User: The target, a C40 family peptidase from Mycobacteriaceae, is MSPMGAVSSLGGSGGDGPLSGDLKSRLDQFVSKTAGVVEYAWGAGHDPSHPGISQGTHDGGGYADQCGDYNKQGVDCSGYTRWALAAITGNDVLGASTSQSQYAGGTAVSSPRAADLAFPPSAFSGSGGPHHVQLYIGNGMIAEAPQSGETVRVRPVTPGTVFRRYLSEAAA
The starting nanobody is EVKLVESGGGLVQPGGSLRLSCAASGSISSFLAVGWYRQTPGKQRDLVADIISADRTRYGDSVKGRFTISRDNTKNTVYLQMNSLKPEDTAVYYCYGLDELLIDYWGQGTQVTVSS

A model of the two together, with the target as the first chain:
Amino acid sequence: MSPMGAVSSLGGSGGDGPLSGDLKSRLDQFVSKTAGVVEYAWGAGHDPSHPGISQGTHDGGGYADQCGDYNKQGVDCSGYTRWALAAITGNDVLGASTSQSQYAGGTAVSSPRAADLAFPPSAFSGSGGPHHVQLYIGNGMIAEAPQSGETVRVRPVTPGTVFRRYLSEAAA
Amino acid sequence: EVKLVESGGGLVQPGGSLRLSCAASGSISSFLAVGWYRQTPGKQRDLVADIISADRTRYGDSVKGRFTISRDNTKNTVYLQMNSLKPEDTAVYYCYGLDELLIDYWGQGTQVTVSS
Repeated sequence: MSPMGAVSSLGGSGGDGPLSGDLKSRLDQFVSKTAGVVEYAWGAGHDPSHPGISQGTHDGGGYADQCGDYNKQGVDCSGYTRWALAAITGNDVLGASTSQSQYAGGTAVSSPRAADLAFPPSAFSGSGGPHHVQLYIGNGMIAEAPQSGETVRVRPVTPGTVFRRYLSEAAA
Repeated sequence: EVKLVESGGGLVQPGGSLRLSCAASGSISSFLAVGWYRQTPGKQRDLVADIISADRTRYGDSVKGRFTISRDNTKNTVYLQMNSLKPEDTAVYYCYGLDELLIDYWGQGTQVTVSS
């Protein structure tokens, strides 16, 4: 029994156990409120002071511009993970960071639990580290802001996905 | 704190129309979702219609083509036009809002009864 009462009361280490009941409940609510509702917007979610929804930006005439992301309020992939961890813990753990920075931080884990960051194999198709990040939400599922023209969605974990743990809290 | 107040419910015959209004006590222009749910006794609240980010609308399957949601941000008001009403539409209708901080807002509910 590993009760977690307050968002700032984080303890334990990165074992295989589930996320604490309070944090898991907040994560489930966060995902249920954002999936199908919050748009992907290129460059959004990276205000230095605040995680969460912000204005999309231009991508220099690429796909995001073609989709009109600069006129949208939303998040991109790493903005969504940042927002999720901030929403459930009350602390902006990731800050304004890229998927590459999110991959470089935290602790690599082989057995994911809810709130771990997930990096599918396709995210590594270029050079310079992963260009995409997802949020592991338990039961073999991820939540993500996937790409321009789409909203936040829930999908099964892709085989070969690697994980980074930022929250030390776990249910006993 | 935003308060949501419904009006426009009542008794109507099958095939009739009603227009529900939901007045907000503050700005709803930045809300991620505003809309209507309905509930019959013993059941969960079901989505009737909402307006989500970037002016997209969603409708429950049973009301598509008959109900139309709209809003007027200058009046902080959300409307539900209900046409071709059926007895199955009888329920308490709740105004709902979700702000950008993911805080839920619910109205008190207004009864709609479709009966001959």
Where do they meet?

Model: The site includes the target's helical F30, K33, T34 and W83, and loop residues A35 to E39, I53, Q73 and G149 to T151. From the binder, numbered sequentially, CDR3's L102 nestles among those helical residues, while L98 leans on K33 and D104 forms a salt bridge with it. CDR1's L32 meets target I53, and CDR2's S53 hydrogen-bonds to the target's V37 backbone. All structures and binding effects here are computed, not measured.

User: Do L32I and L102F make this binder stickier?

Model: No, the predicted binding is far weaker. The nanobody docks differently: F102 leaves the helical patch for target Q100 and G128 to P130, while I32 trades target I53 for a graze of A104. The patch may not accommodate a bulky ring, though either swap could be responsible.

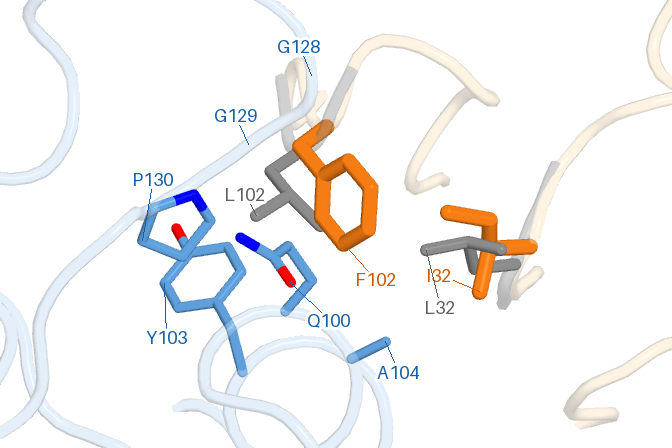
L102F and L32I by target Q100, A104 and P130, with the old binder laid onto the new pose; old side chains are gray, new ones orange and target residues blue. These views use one predicted model apiece and draw its polar contacts as dashes; the text goes by what most predictions agree on, which may be fewer bonds.

User: Will L32I, R56I and D104E let it engage more strongly?

Model: No, much less strongly, as modelled. I32 keeps target I53 and adds V37, and position 56 remains peripheral. The longer E104 touches target K33 without the salt bridge, a plausible cost that this mutant doesn't isolate.

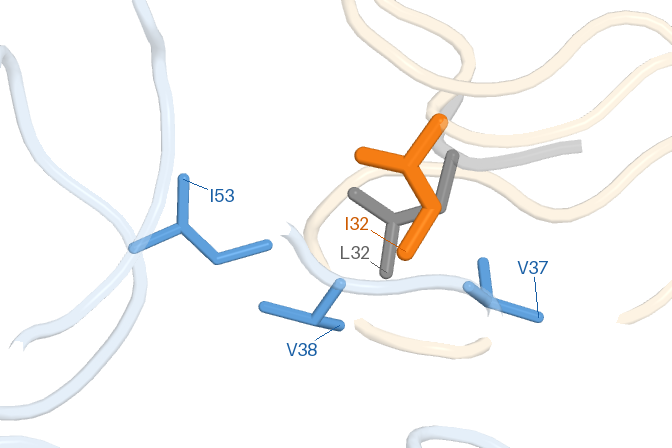
L32I beside target V37, V38 and I53.

User: Do L32Y and L98F cost us anything?

Model: Yes, predicted binding drops. Y32 adds hydrogen bonds to the target's E39 and Q73 backbone, and F98 spans K33 and V37. But the binder moves, S53 loses its hydrogen bond and L102 leaves target T34, which may outweigh those gains.

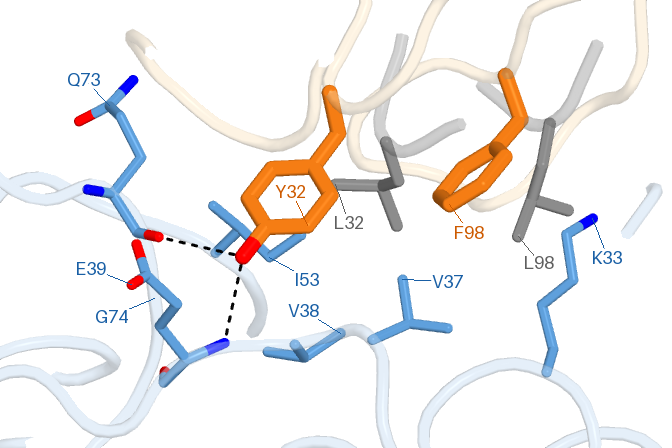
L32Y and L98F near target K33, V37, E39 and Q73.

User: Briefly: D104N and binding?

Model: It is predicted to impair it severely, leaving no reliable docking. Asparagine is about aspartate's size but neutral, so the charge pairing with target K33 appears essential.

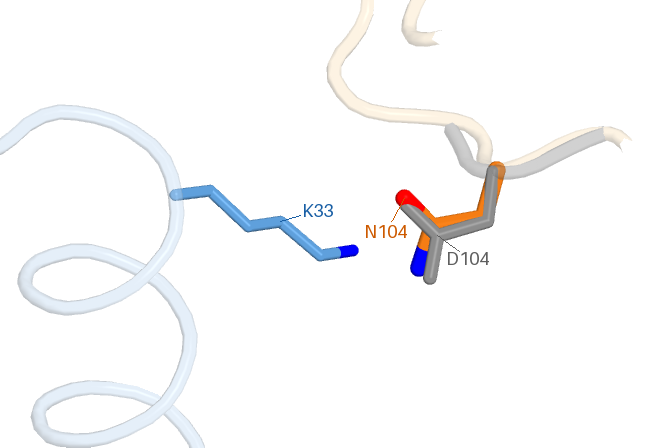
D104N facing target K33, laid onto the baseline pose.

User: Does R56K make it stickier?

Model: No, it is predicted to be about equally sticky, so the baseline stays. R56 only brushes target G36, V37 and T151, and lysine makes no lasting contact, so little seems at stake in this pose.

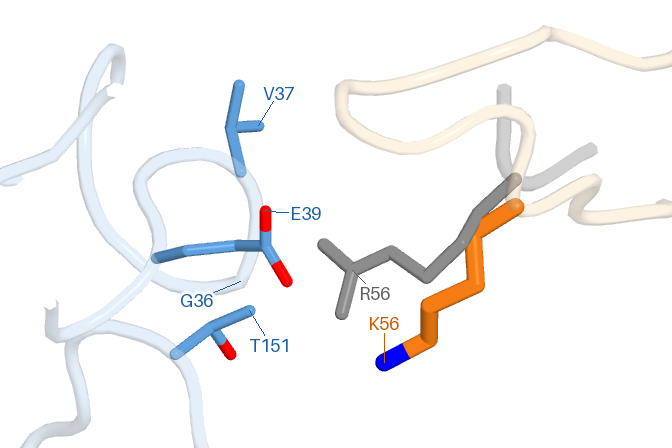
R56K near target G36, V37 and T151.

User: Will D104W strengthen engagement?

Model: No, expect far weaker engagement, with no convincing placement. Tryptophan can lie against a lysine but cannot form a salt bridge, which again suggests that target K33 needs an acidic partner.

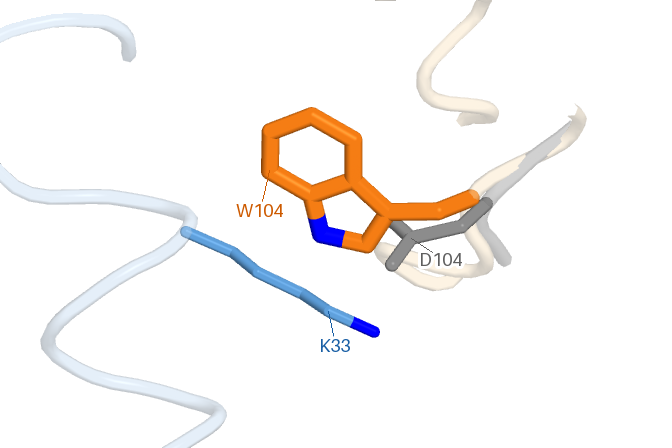
D104W facing target K33, laid onto the baseline pose.

User: Is there a cost to A54F, R58G and L98S?

Model: Yes, a large predicted loss, and the docking becomes uncertain. In the baseline, A54 skims target E39, R58 skims G36 and V37, and L98 rests on K33. Added bulk, a floppier backbone or lost hydrophobic contact could each contribute.

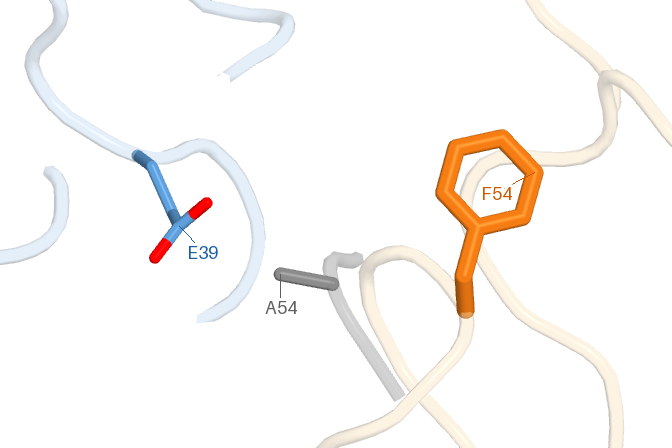
A54F beside target E39, laid onto the baseline pose.

User: L32T, S53R and L102F: their effect on binding?

Model: They sharply impair it in the prediction, which yields no trustworthy complex. The baseline's contacts with target I53, V37 and the helical patch all change at once, so blame can't be assigned, though L102F has now appeared in another poor mutant.

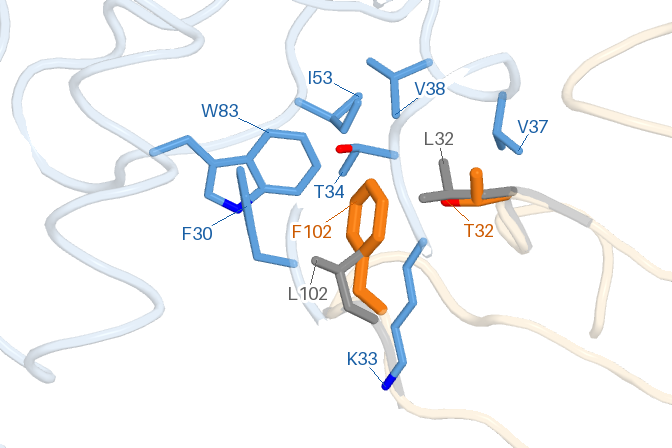
L102F and L32T near target F30, W83 and I53, laid onto the baseline pose.

User: Is it stickier with L102S alone?

Model: No, far less sticky by prediction, with no settled binding mode. Small, polar serine probably cannot replace leucine's hydrophobic contact with target F30, K33, T34 and W83, which marks L102 as an anchor.

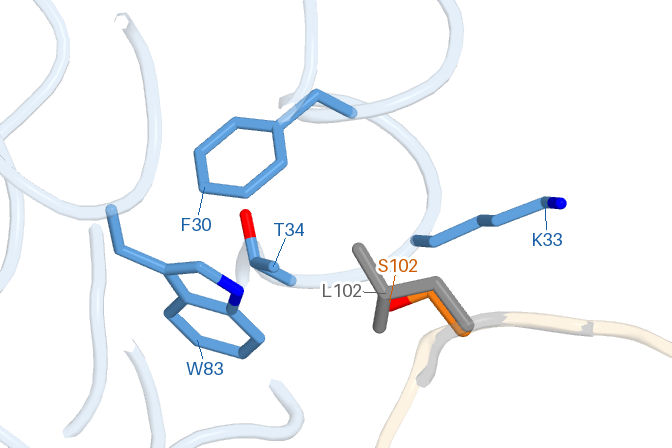
L102S at target F30, K33, T34 and W83, laid onto the baseline pose.

User: Will L98S with L102I engage more strongly?

Model: No, less strongly, as computed. S98 hydrogen-bonds to target K33, but I102 lacks leucine's backbone bond to K33 and slides from T34 and W83 toward Q29. Binder L32 and S53 also lose their original partners. Isoleucine's branching may fit poorly, although L98S could share the blame.

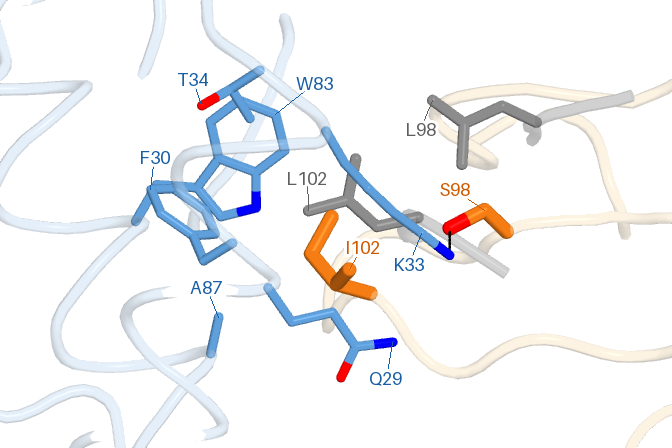
L102I and L98S near target Q29, F30, K33 and W83.

User: Does S53R by itself cost us anything?

Model: No, it gains predicted binding and becomes the baseline. Serine's bond to the target's V37 backbone goes, and arginine only grazes Q73, so its own contacts don't explain the gain. The binder does resettle with I52 against target V37, which may help.

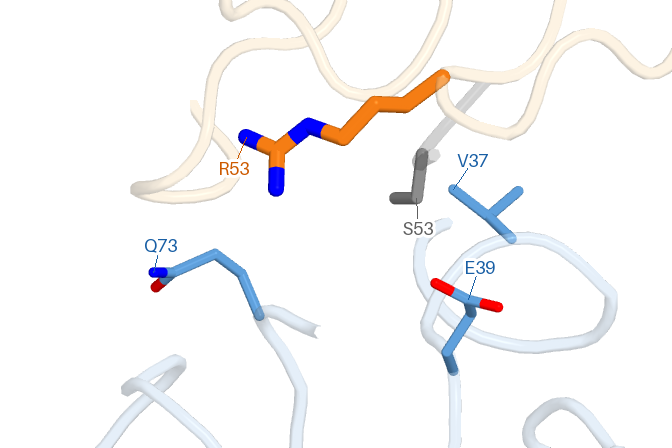
S53R near target V37, E39 and Q73.

User: In brief, I52T and A54G?

Model: They improve predicted binding, and both carry forward. T52 still rests on target V37 and G54 still skims E39. The difference shows at binder R56, which gives up a bond to the target's G36 backbone for a salt bridge with E39, a bond to the G149 backbone and contact with T151. Smaller neighbors may give the arginine room, but neither swap can be credited separately.

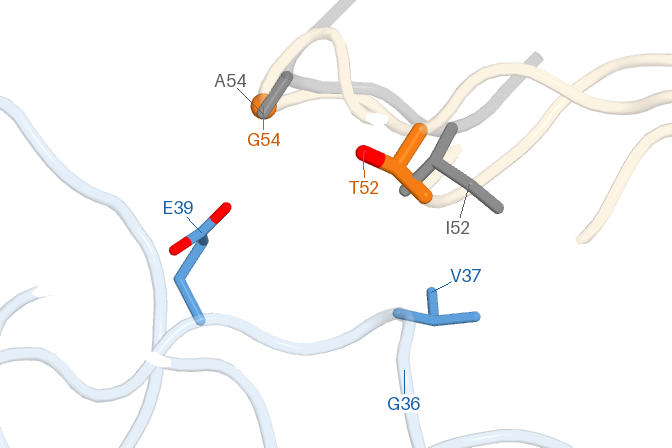
I52T and A54G near target G36, V37 and E39.

User: Do L32Y, G54N and R58W make it stickier?

Model: No, it is modelled as much less sticky, without a dependable pose. Baseline L32 sits against target V37 and I53, while G54 and R58 lightly touch the A35 to E39 loop. Every swap adds bulk, so crowding is possible.

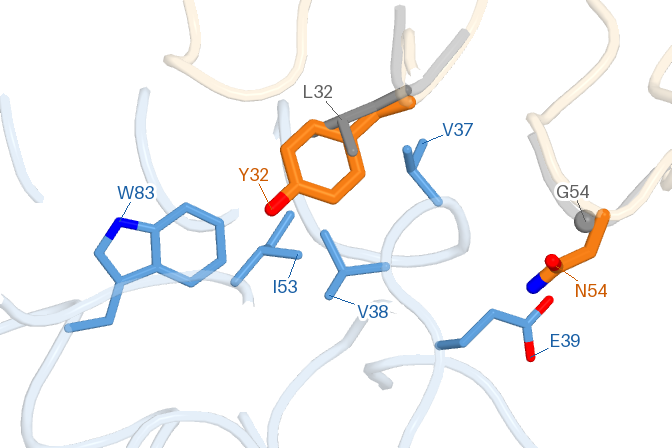
L32Y and G54N near target V37, E39 and I53, laid onto the baseline pose.

User: Will L32I, R58G and L98A give stronger engagement?

Model: No, predicted engagement falls steeply, and no clear docking emerges. I32 reshapes the contact with target V37 and I53, G58 removes a side chain near A35, and A98 offers K33 less surface. Their separate effects are unknown.

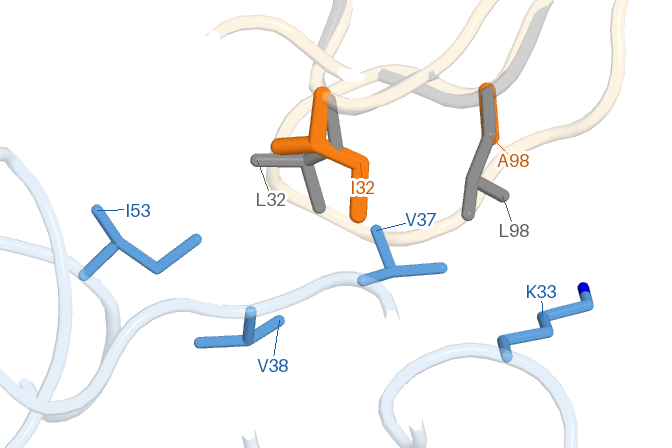
L32I and L98A near target K33, V37 and I53, laid onto the baseline pose.

User: Do we lose binding with R53Y, G54A and I103K?

Model: No, predicted binding rises, giving a new baseline. Where R53 only grazed target Q73, Y53 lies against V38, E39 and Q73 and hydrogen-bonds to the backbone of the latter two. Binder A54 and R56 press on E39, while position 103 has no steady contact before or after. Tyrosine's ring and hydroxyl are the likeliest help, though not isolated. Y32 reached the same backbone earlier, but with L102 partly dislodged.

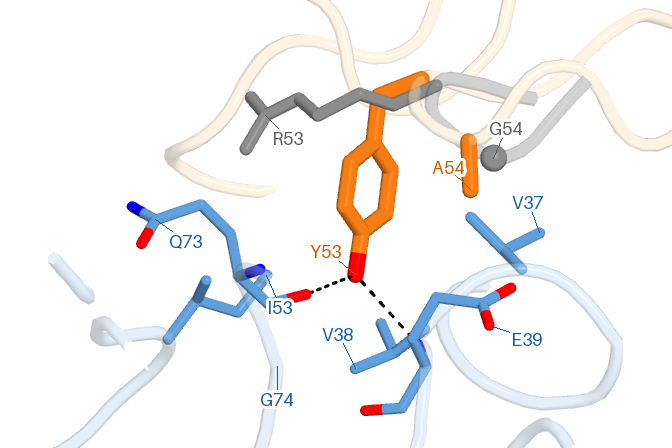
R53Y and G54A near target V38, E39 and Q73.

User: And T52M with L102H, briefly?

Model: They greatly impair predicted binding, leaving the placement unresolved. M52 is longer than the threonine touching target V37, and H102 brings a polar ring to F30 and W83. The other swaps at 102 make histidine the main suspect.

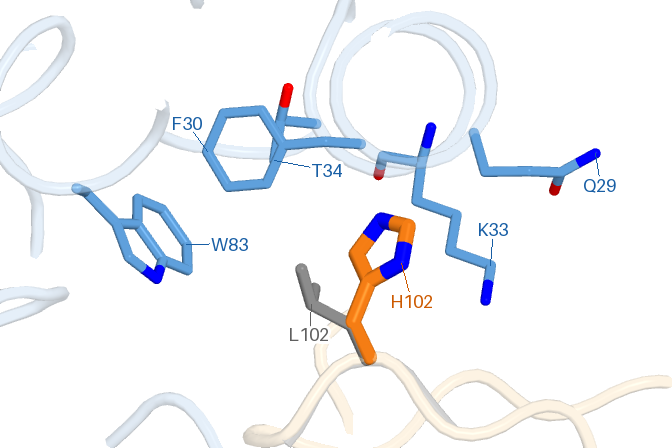
L102H near target F30, K33 and W83, laid onto the baseline pose.

User: Which design is best overall?

Model: The current baseline, which differs from the start by I52T, S53Y and I103K. It has a confidently modelled interface and far better predicted binding. Its sequence is EVKLVESGGGLVQPGGSLRLSCAASGSISSFLAVGWYRQTPGKQRDLVADITYADRTRYGDSVKGRFTISRDNTKNTVYLQMNSLKPEDTAVYYCYGLDELLKDYWGQGTQVTVSS

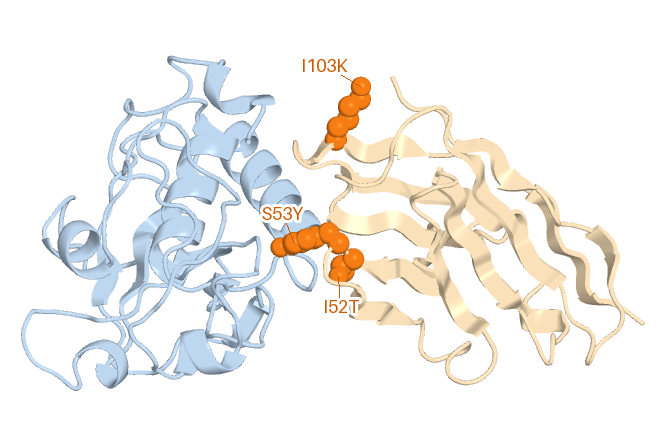
The final complex, with the target pale blue, the binder pale orange and side chains that differ from the start as orange spheres.

User: What does this target want from a binder?

Model: The predictions favor a CDR3 anchor on the helical patch: leucine at 102 against target F30, T34 and W83, and aspartate at 104 paired with K33. They also favor keeping L98 on target K33 and L32 on target I53, though those change only alongside other swaps.

CDR2 offers room to improve. The favored arrangement has threonine at 52 on target V37, tyrosine at 53 bonding to the E39 and Q73 backbone, a small residue at 54, and arginines at 56 and 58, pairing with E39 and bonding to the A35 backbone respectively.

Avoid removing the charge at 104, putting polar, aromatic or differently branched side chains at 102, or gaining loop contacts at that anchor's expense.